Biochemist: The target is ribosomal protein uL24 from Buchnera aphidicola subsp. Schizaphis graminum: MALKLRRNDEIIILTGKDKGKKGIIKNILSSNKAIVNGLNLVKKHQKPLPSQNKNGGILEKEAPIQISNIAIFNPELKKADRIGFRFEEGKKVRFFKSNKKTIK

The starting minibinder has 72 residues: SEYDEVDDMFALVLIGLPEDDSPRIRRLRRKAAAFRRELMENPNISPREMRRLRRKAMRLMRIVFLDEDDDD

A model of the two together, with the target as the first chain:
Amino acid sequence: MALKLRRNDEIIILTGKDKGKKGIIKNILSSNKAIVNGLNLVKKHQKPLPSQNKNGGILEKEAPIQISNIAIFNPELKKADRIGFRFEEGKKVRFFKSNKKTIK
Amino acid sequence: SEYDEVDDMFALVLIGLPEDDSPRIRRLRRKAAAFRRELMENPNISPREMRRLRRKAMRLMRIVFLDEDDDD
């Protein structure tokens, strides 16, 4: 399953709080975990300077998303789609199932 | 492969579910996502477990696309 989605694919969230949001895969971490650019942001506290009256900074980082909750986004049809595989000139390629277009 | 086919069926269910968030639709969405997670987290799944997941996927597809009852 992780083999269907790759780094730099545009995806859309199918379920959960961020349902309907789109993003680009930054990293595939496992068979079911990925980092998506700009999605599932969590706040992390930066250490404040202990000897000064300074506020610590709050940074946002992408937390892992379950791949089972996402789908490839078809840019031509502007909707969630599914990935198929076929051979073109002896090479296995991915294609969008809705319009049969090759993915990259 | 059968893995790709069954994953595709769960993805089709998730994409095809209505956008409303009624308790029934939320329940179906959670079910489909949970079964899909089960498949993805077991890449060396046994033939028996694969058949079980395929039956679940077929049942969900009938509920979503053929408007059958979900009291299975």

Where do they meet?

Structural biologist: Binder helix 1 lies against the target's K4, L14, A80 and R82, while helix 2 covers its N32 and Q66 to I70. Every structure and effect here comes from prediction, not measurement.

Biochemist: Binder A11, in helix 1, grazes target R82. Is the A11F mutant predicted to bind more strongly?

Structural biologist: No, it appears to bind far more weakly. No reliable pose emerges, so contacts cannot explain the loss.

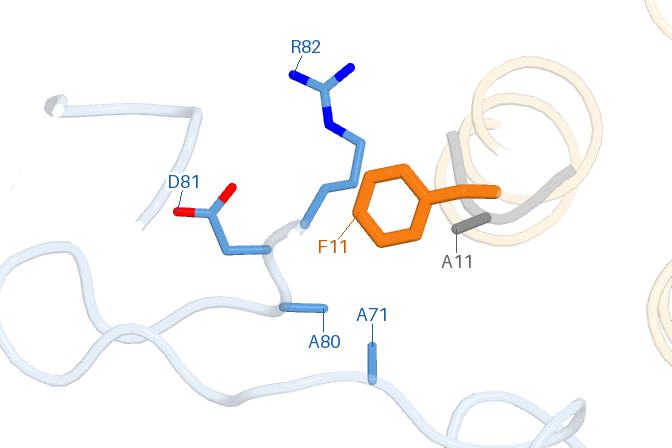
A11F near target A71, A80, D81 and R82, with the old side chain gray, the new one orange and target residues blue. Only one of the repeated predictions is pictured each time, with dashes for its possible hydrogen bonds; only those that persist from model to model count as bonds in the text.

Biochemist: In helix 2, E41 touches and hydrogen-bonds to target N32. Is E41T expected to increase affinity?

Structural biologist: No, a decrease is expected. Threonine still touches target N32 but loses the hydrogen bond, perhaps because its hydroxyl is poorly placed.

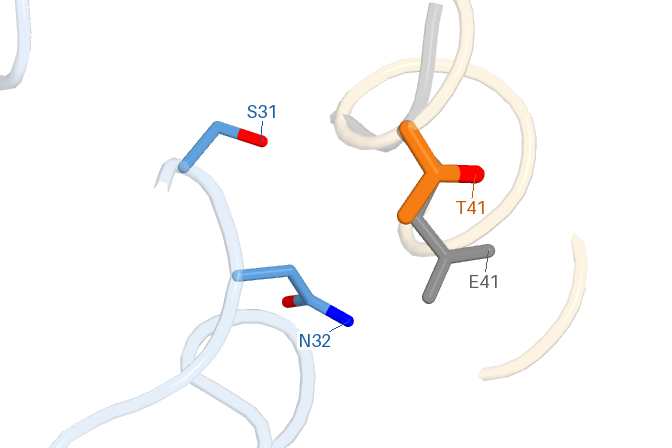
E41T beside target S31 and N32.

Biochemist: Binder L14 meets target L14, R29 lies against target T15 and K19, and A33 skims target T15, S68 and N69. What's L14I+R29Q+A33H likely to do to binding?

Structural biologist: Likely diminish it greatly. The binder's placement becomes uncertain, and no single substitution can be blamed.

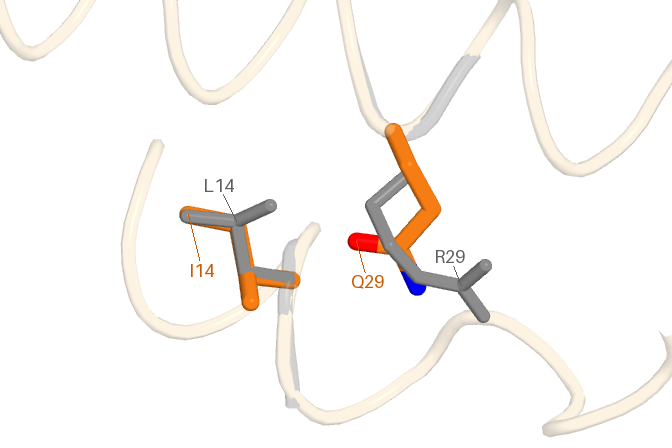
R29Q and L14I, with the old binder laid onto the new pose.

Biochemist: Does binding get worse or better with A11F+I25V+R37A+M40Y? A11 grazes target R82, I25 has no steady partner, and R37 touches target Q66. M40 rests on target N32, I67 and S68, with a backbone hydrogen bond to S31.

Structural biologist: Better, most likely, and this becomes the parent sequence. F11 nestles among target L14, A71, A80, D81 and R82, Y40 keeps methionine's contacts, A37 only brushes the target, and V25 stays clear. Burying F11 may help, but alone it fares badly, so any benefit seems to depend on the accompanying substitutions.

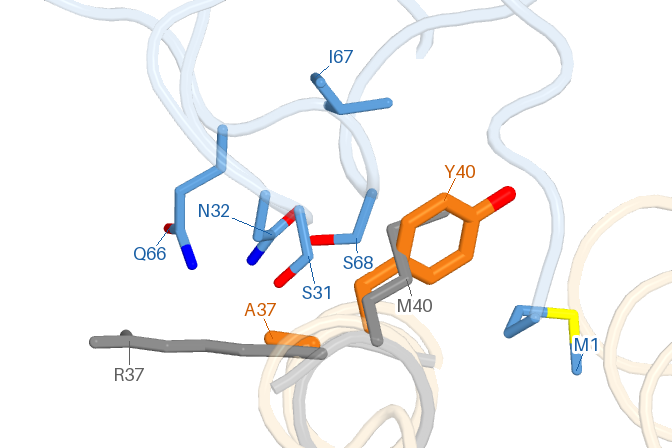
M40Y and R37A with target S31, N32, Q66, I67 and S68.

Biochemist: D8 forms salt bridges with target R82 and K97, Y40 covers target I67, E41 hydrogen-bonds to target N32 and Q66, and loop residue P43 touches target M1. Is D8Q+Y40N+E41Q+P43F predicted to bind more strongly?

Structural biologist: No, it appears far weaker, with no dependable pose. Losing two negative charges and a ring could each contribute.

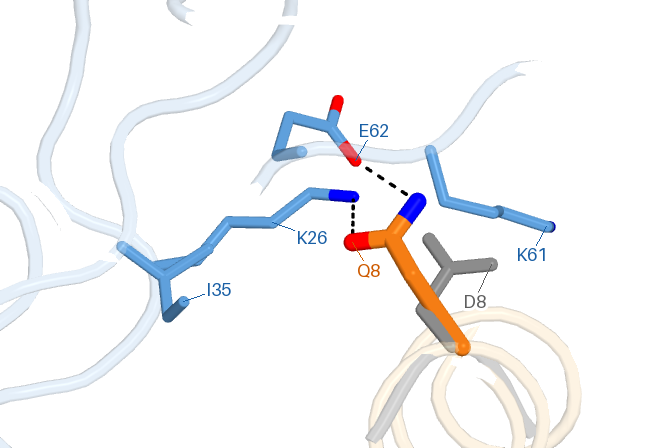
D8Q, with the old binder laid onto the new pose, near target K26, I35, K61 and E62.

Biochemist: Y3 rests on target M1. I15 lightly touches target L14 and A80, A33 target T15 and N69, and A37 target N32, Q66 and S68. Is Y3L+I15F+A33T+A37H expected to increase affinity?

Structural biologist: No, a large decrease is expected. The pose is unreliable, though three enlarged side chains might crowd the interface.

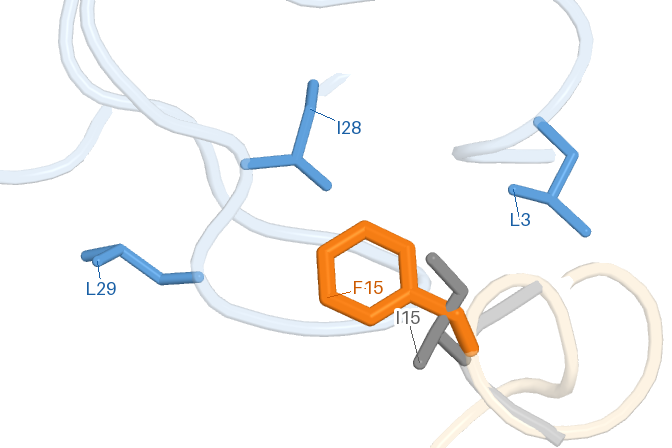
I15F, with the old binder laid onto the new pose, near target L3, I28 and L29.

Biochemist: Loop residue E19 forms a salt bridge with target K19, while the binder's L12 and N42 lack steady contacts. What's L12K+E19D+N42D likely to do?

Structural biologist: Likely enhance binding, so all three carry forward. D19 keeps the bridge, K12 and D42 find no steady partner, and D8 loses its bridge to target K97. These contacts don't explain the gain.

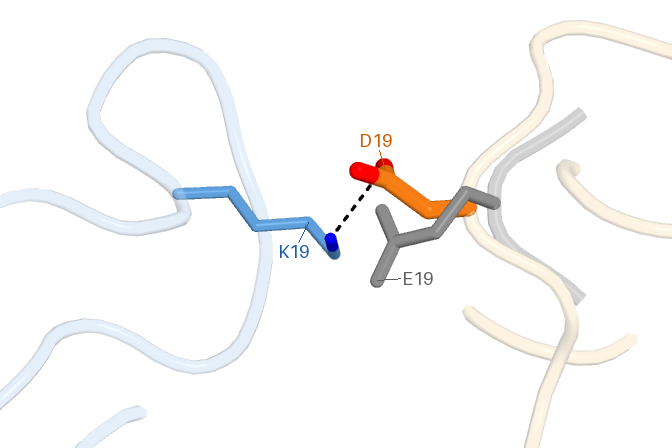
E19D beside target K19.

Biochemist: D19 pairs with target K19, R36 hydrogen-bonds to the backbone of target S68 and I70, and Y40 covers target N32, I67 and S68. Is binding worse or better with D19Q+R36V+Y40L?

Structural biologist: Much worse, most likely, and without a trustworthy pose. Glutamine cannot form the salt bridge, nor valine arginine's hydrogen bonds, but the three effects cannot be separated.

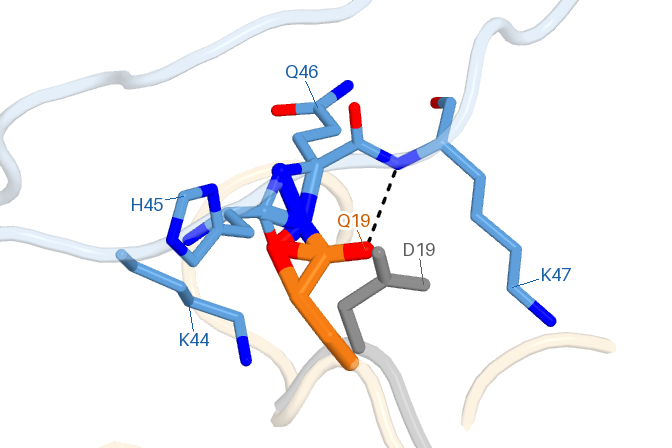
D19Q, with the old binder laid onto the new pose, near target K44 to K47.

Biochemist: Besides that packing, Y40 has its backbone hydrogen bond to target S31. Is Y40F predicted to bind more strongly?

Structural biologist: No, it appears to bind far more weakly. The ring keeps its packing partners, but that bond disappears and F11 loses target L14 and A71. The hydroxyl may therefore help seat the whole binder.

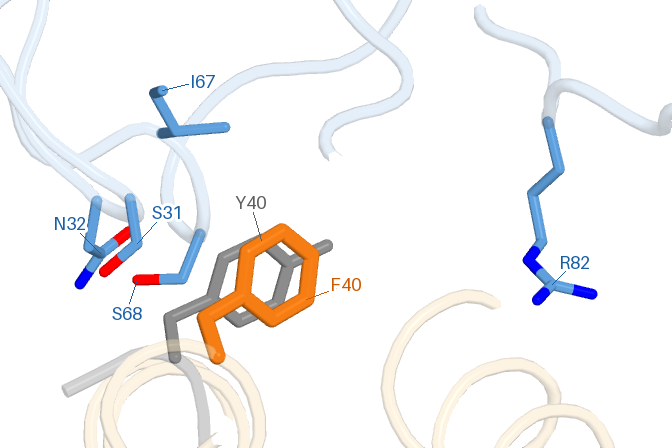
Y40F with target S31, N32, I67, S68 and R82.

Biochemist: D67, in the binder's acidic tail, has no lasting target contact. Is D67G expected to increase affinity?

Structural biologist: Yes, a slight increase is expected, and it joins the parent sequence. Glycine makes no steady contact either, leaving the gain unexplained.

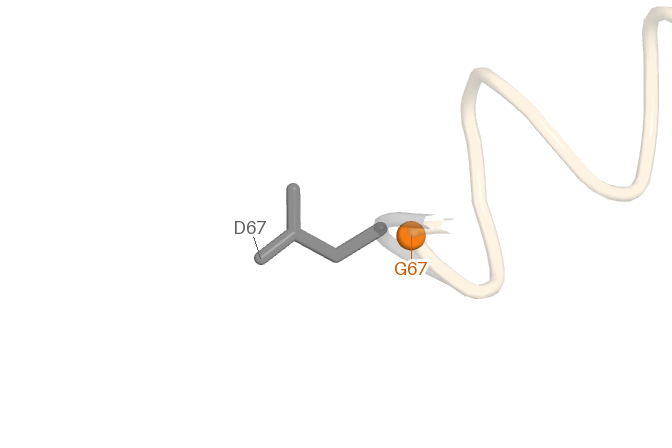
D67G in the binder.

Biochemist: V13 has no steady partner, A37 brushes target Q66 and its surroundings, and Y40 engages target S31, N32, I67 and S68. What's V13A+A37R+Y40M likely to do?

Structural biologist: Likely diminish binding sharply. A13 stays clear and R37 reaches target Q66, but M40 holds only target I67 and S68. As in the first mutant, F11 accompanies R37 and M40, suggesting that this combination fits poorly.

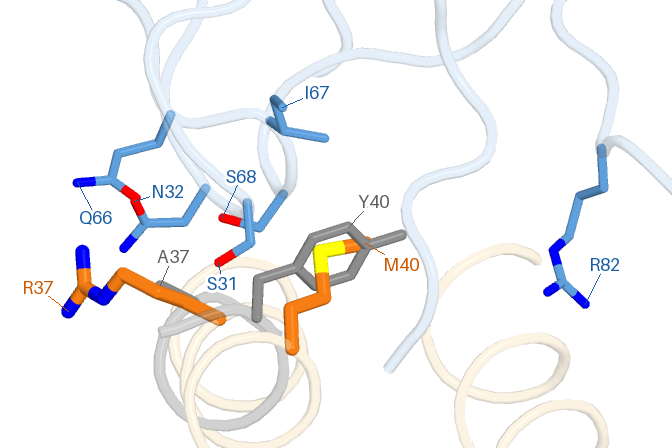
Y40M and A37R with target S31, N32, Q66, I67 and S68.

Biochemist: F11 sits among target L14, A71, A80, D81 and R82. Does F11Y make binding worse or better?

Structural biologist: Worse, most likely. Tyrosine keeps target L14 and R82 and hydrogen-bonds to the backbone of A80 and D81, but packs less widely. Binder R36 also loses its bond to target I70. Accommodating the hydroxyl may cost more than the new bonds return.

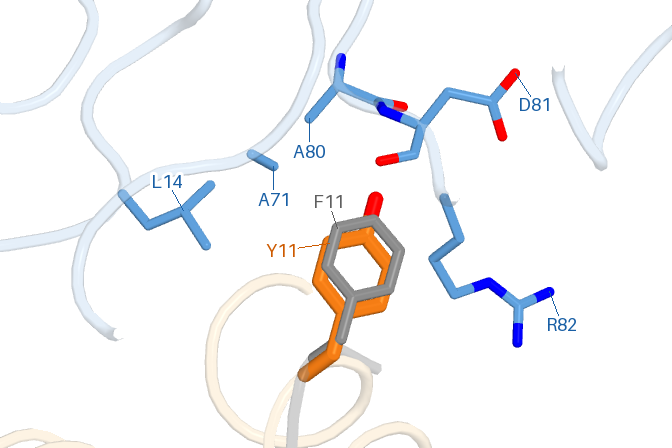
F11Y among target L14, A71, A80, D81 and R82.

Biochemist: Binder L14 contacts target L14, R36 bonds to the target backbone at S68 and I70, and A37 skims target N32, Q66 and S68. Is L14S+R36L+A37T predicted to bind more strongly?

Structural biologist: No, it appears far weaker and has no convincing placement. Losing both a hydrophobic contact and arginine's hydrogen bonds is a plausible cause.

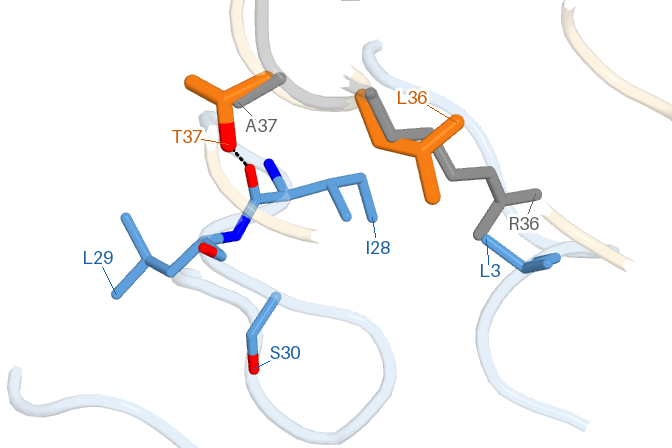
R36L and A37T, with the old binder laid onto the new pose, near target L3, I28, L29 and S30.

Biochemist: E41 touches target N32 and hydrogen-bonds to Q66, beside the patch that binder A37 skims and Y40 covers. Is A37R+Y40M+E41D expected to increase affinity?

Structural biologist: No, a large decrease is expected. R37 touches target Q66 and D41 hydrogen-bonds to target N32, but M40 again lacks tyrosine's contacts with target S31 and N32. Suspicion falls on the recurring A37R+Y40M pair, though neither substitution is isolated.

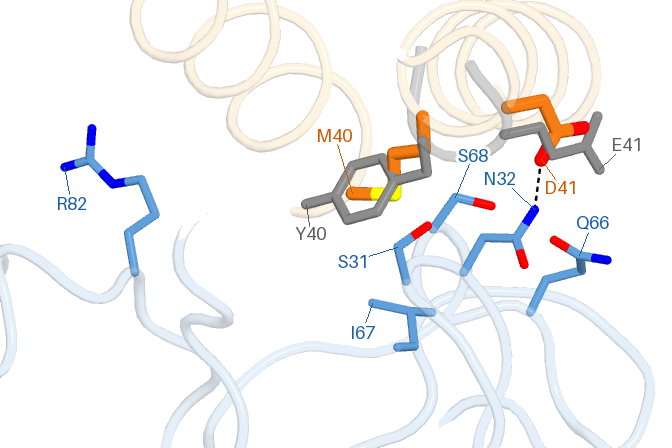
Y40M and E41D with target S31, N32, Q66, I67 and S68.

Biochemist: F11 occupies the patch around target A71, D19 pairs with target K19, and A33 grazes target T15, S68 and N69. What's F11Y+D19Y+A33Y likely to do?

Structural biologist: Likely diminish binding greatly, leaving no credible pose. F11Y is unfavorable alone, and a lost charge and added bulk may compound it.

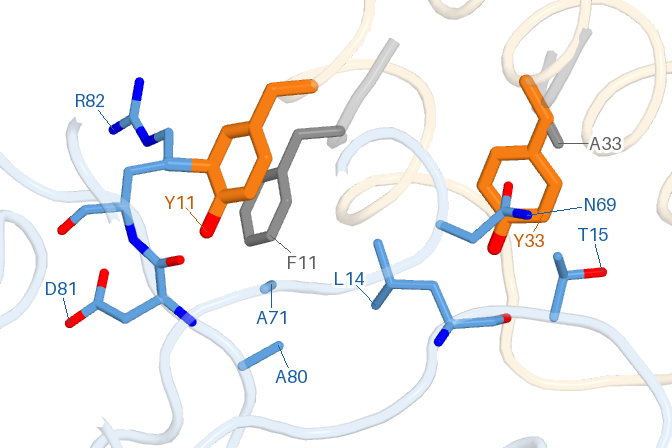
F11Y and A33Y with target L14, T15, N69, A71 and R82.

Biochemist: Which design comes out best?

Structural biologist: A11F+L12K+E19D+I25V+R37A+M40Y+N42D+D67G is predicted to bind far better than the start, with moderate confidence in its interface: SEYDEVDDMFFKVLIGLPDDDSPRVRRLRRKAAAFRAELYEDPNISPREMRRLRRKAMRLMRIVFLGEDDDD

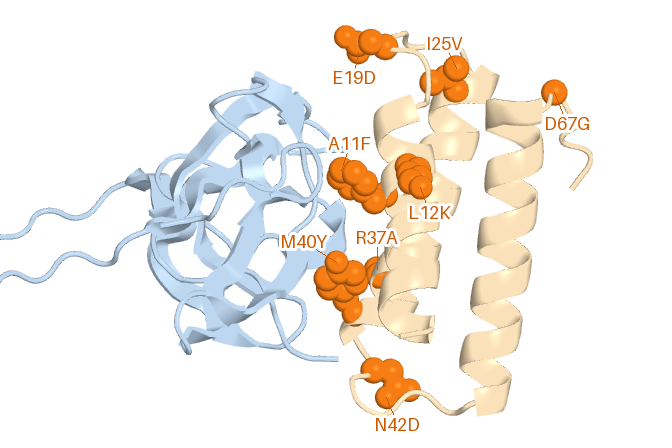
The final complex, with the target pale blue, the binder pale orange and side chains that differ from the start as orange spheres.

Biochemist: What does this target want from a binder?

Structural biologist: The predictions favor two aromatic anchors: phenylalanine at binder position 11, against target L14, A71 and A80 to R82, and tyrosine at position 40, against target S31, N32, I67 and S68. They fare well together, alongside a small alanine at binder position 37.

Around them, the favored design offers acids to basic residues: D4 to target K4, D7 and D8 to target R82, and D19 to target K19. It keeps leucine at 14 for hydrophobic packing, arginine at 36 for bonds to the target backbone, and glutamate at 41 for target N32 and Q66.

The predictions argue against adding a hydroxyl at binder position 11, removing it at 40, placing threonine at 41, or combining F11 with R37 and M40. Enlarging A33 or replacing R36 also looks risky, although that evidence comes only from combined substitutions.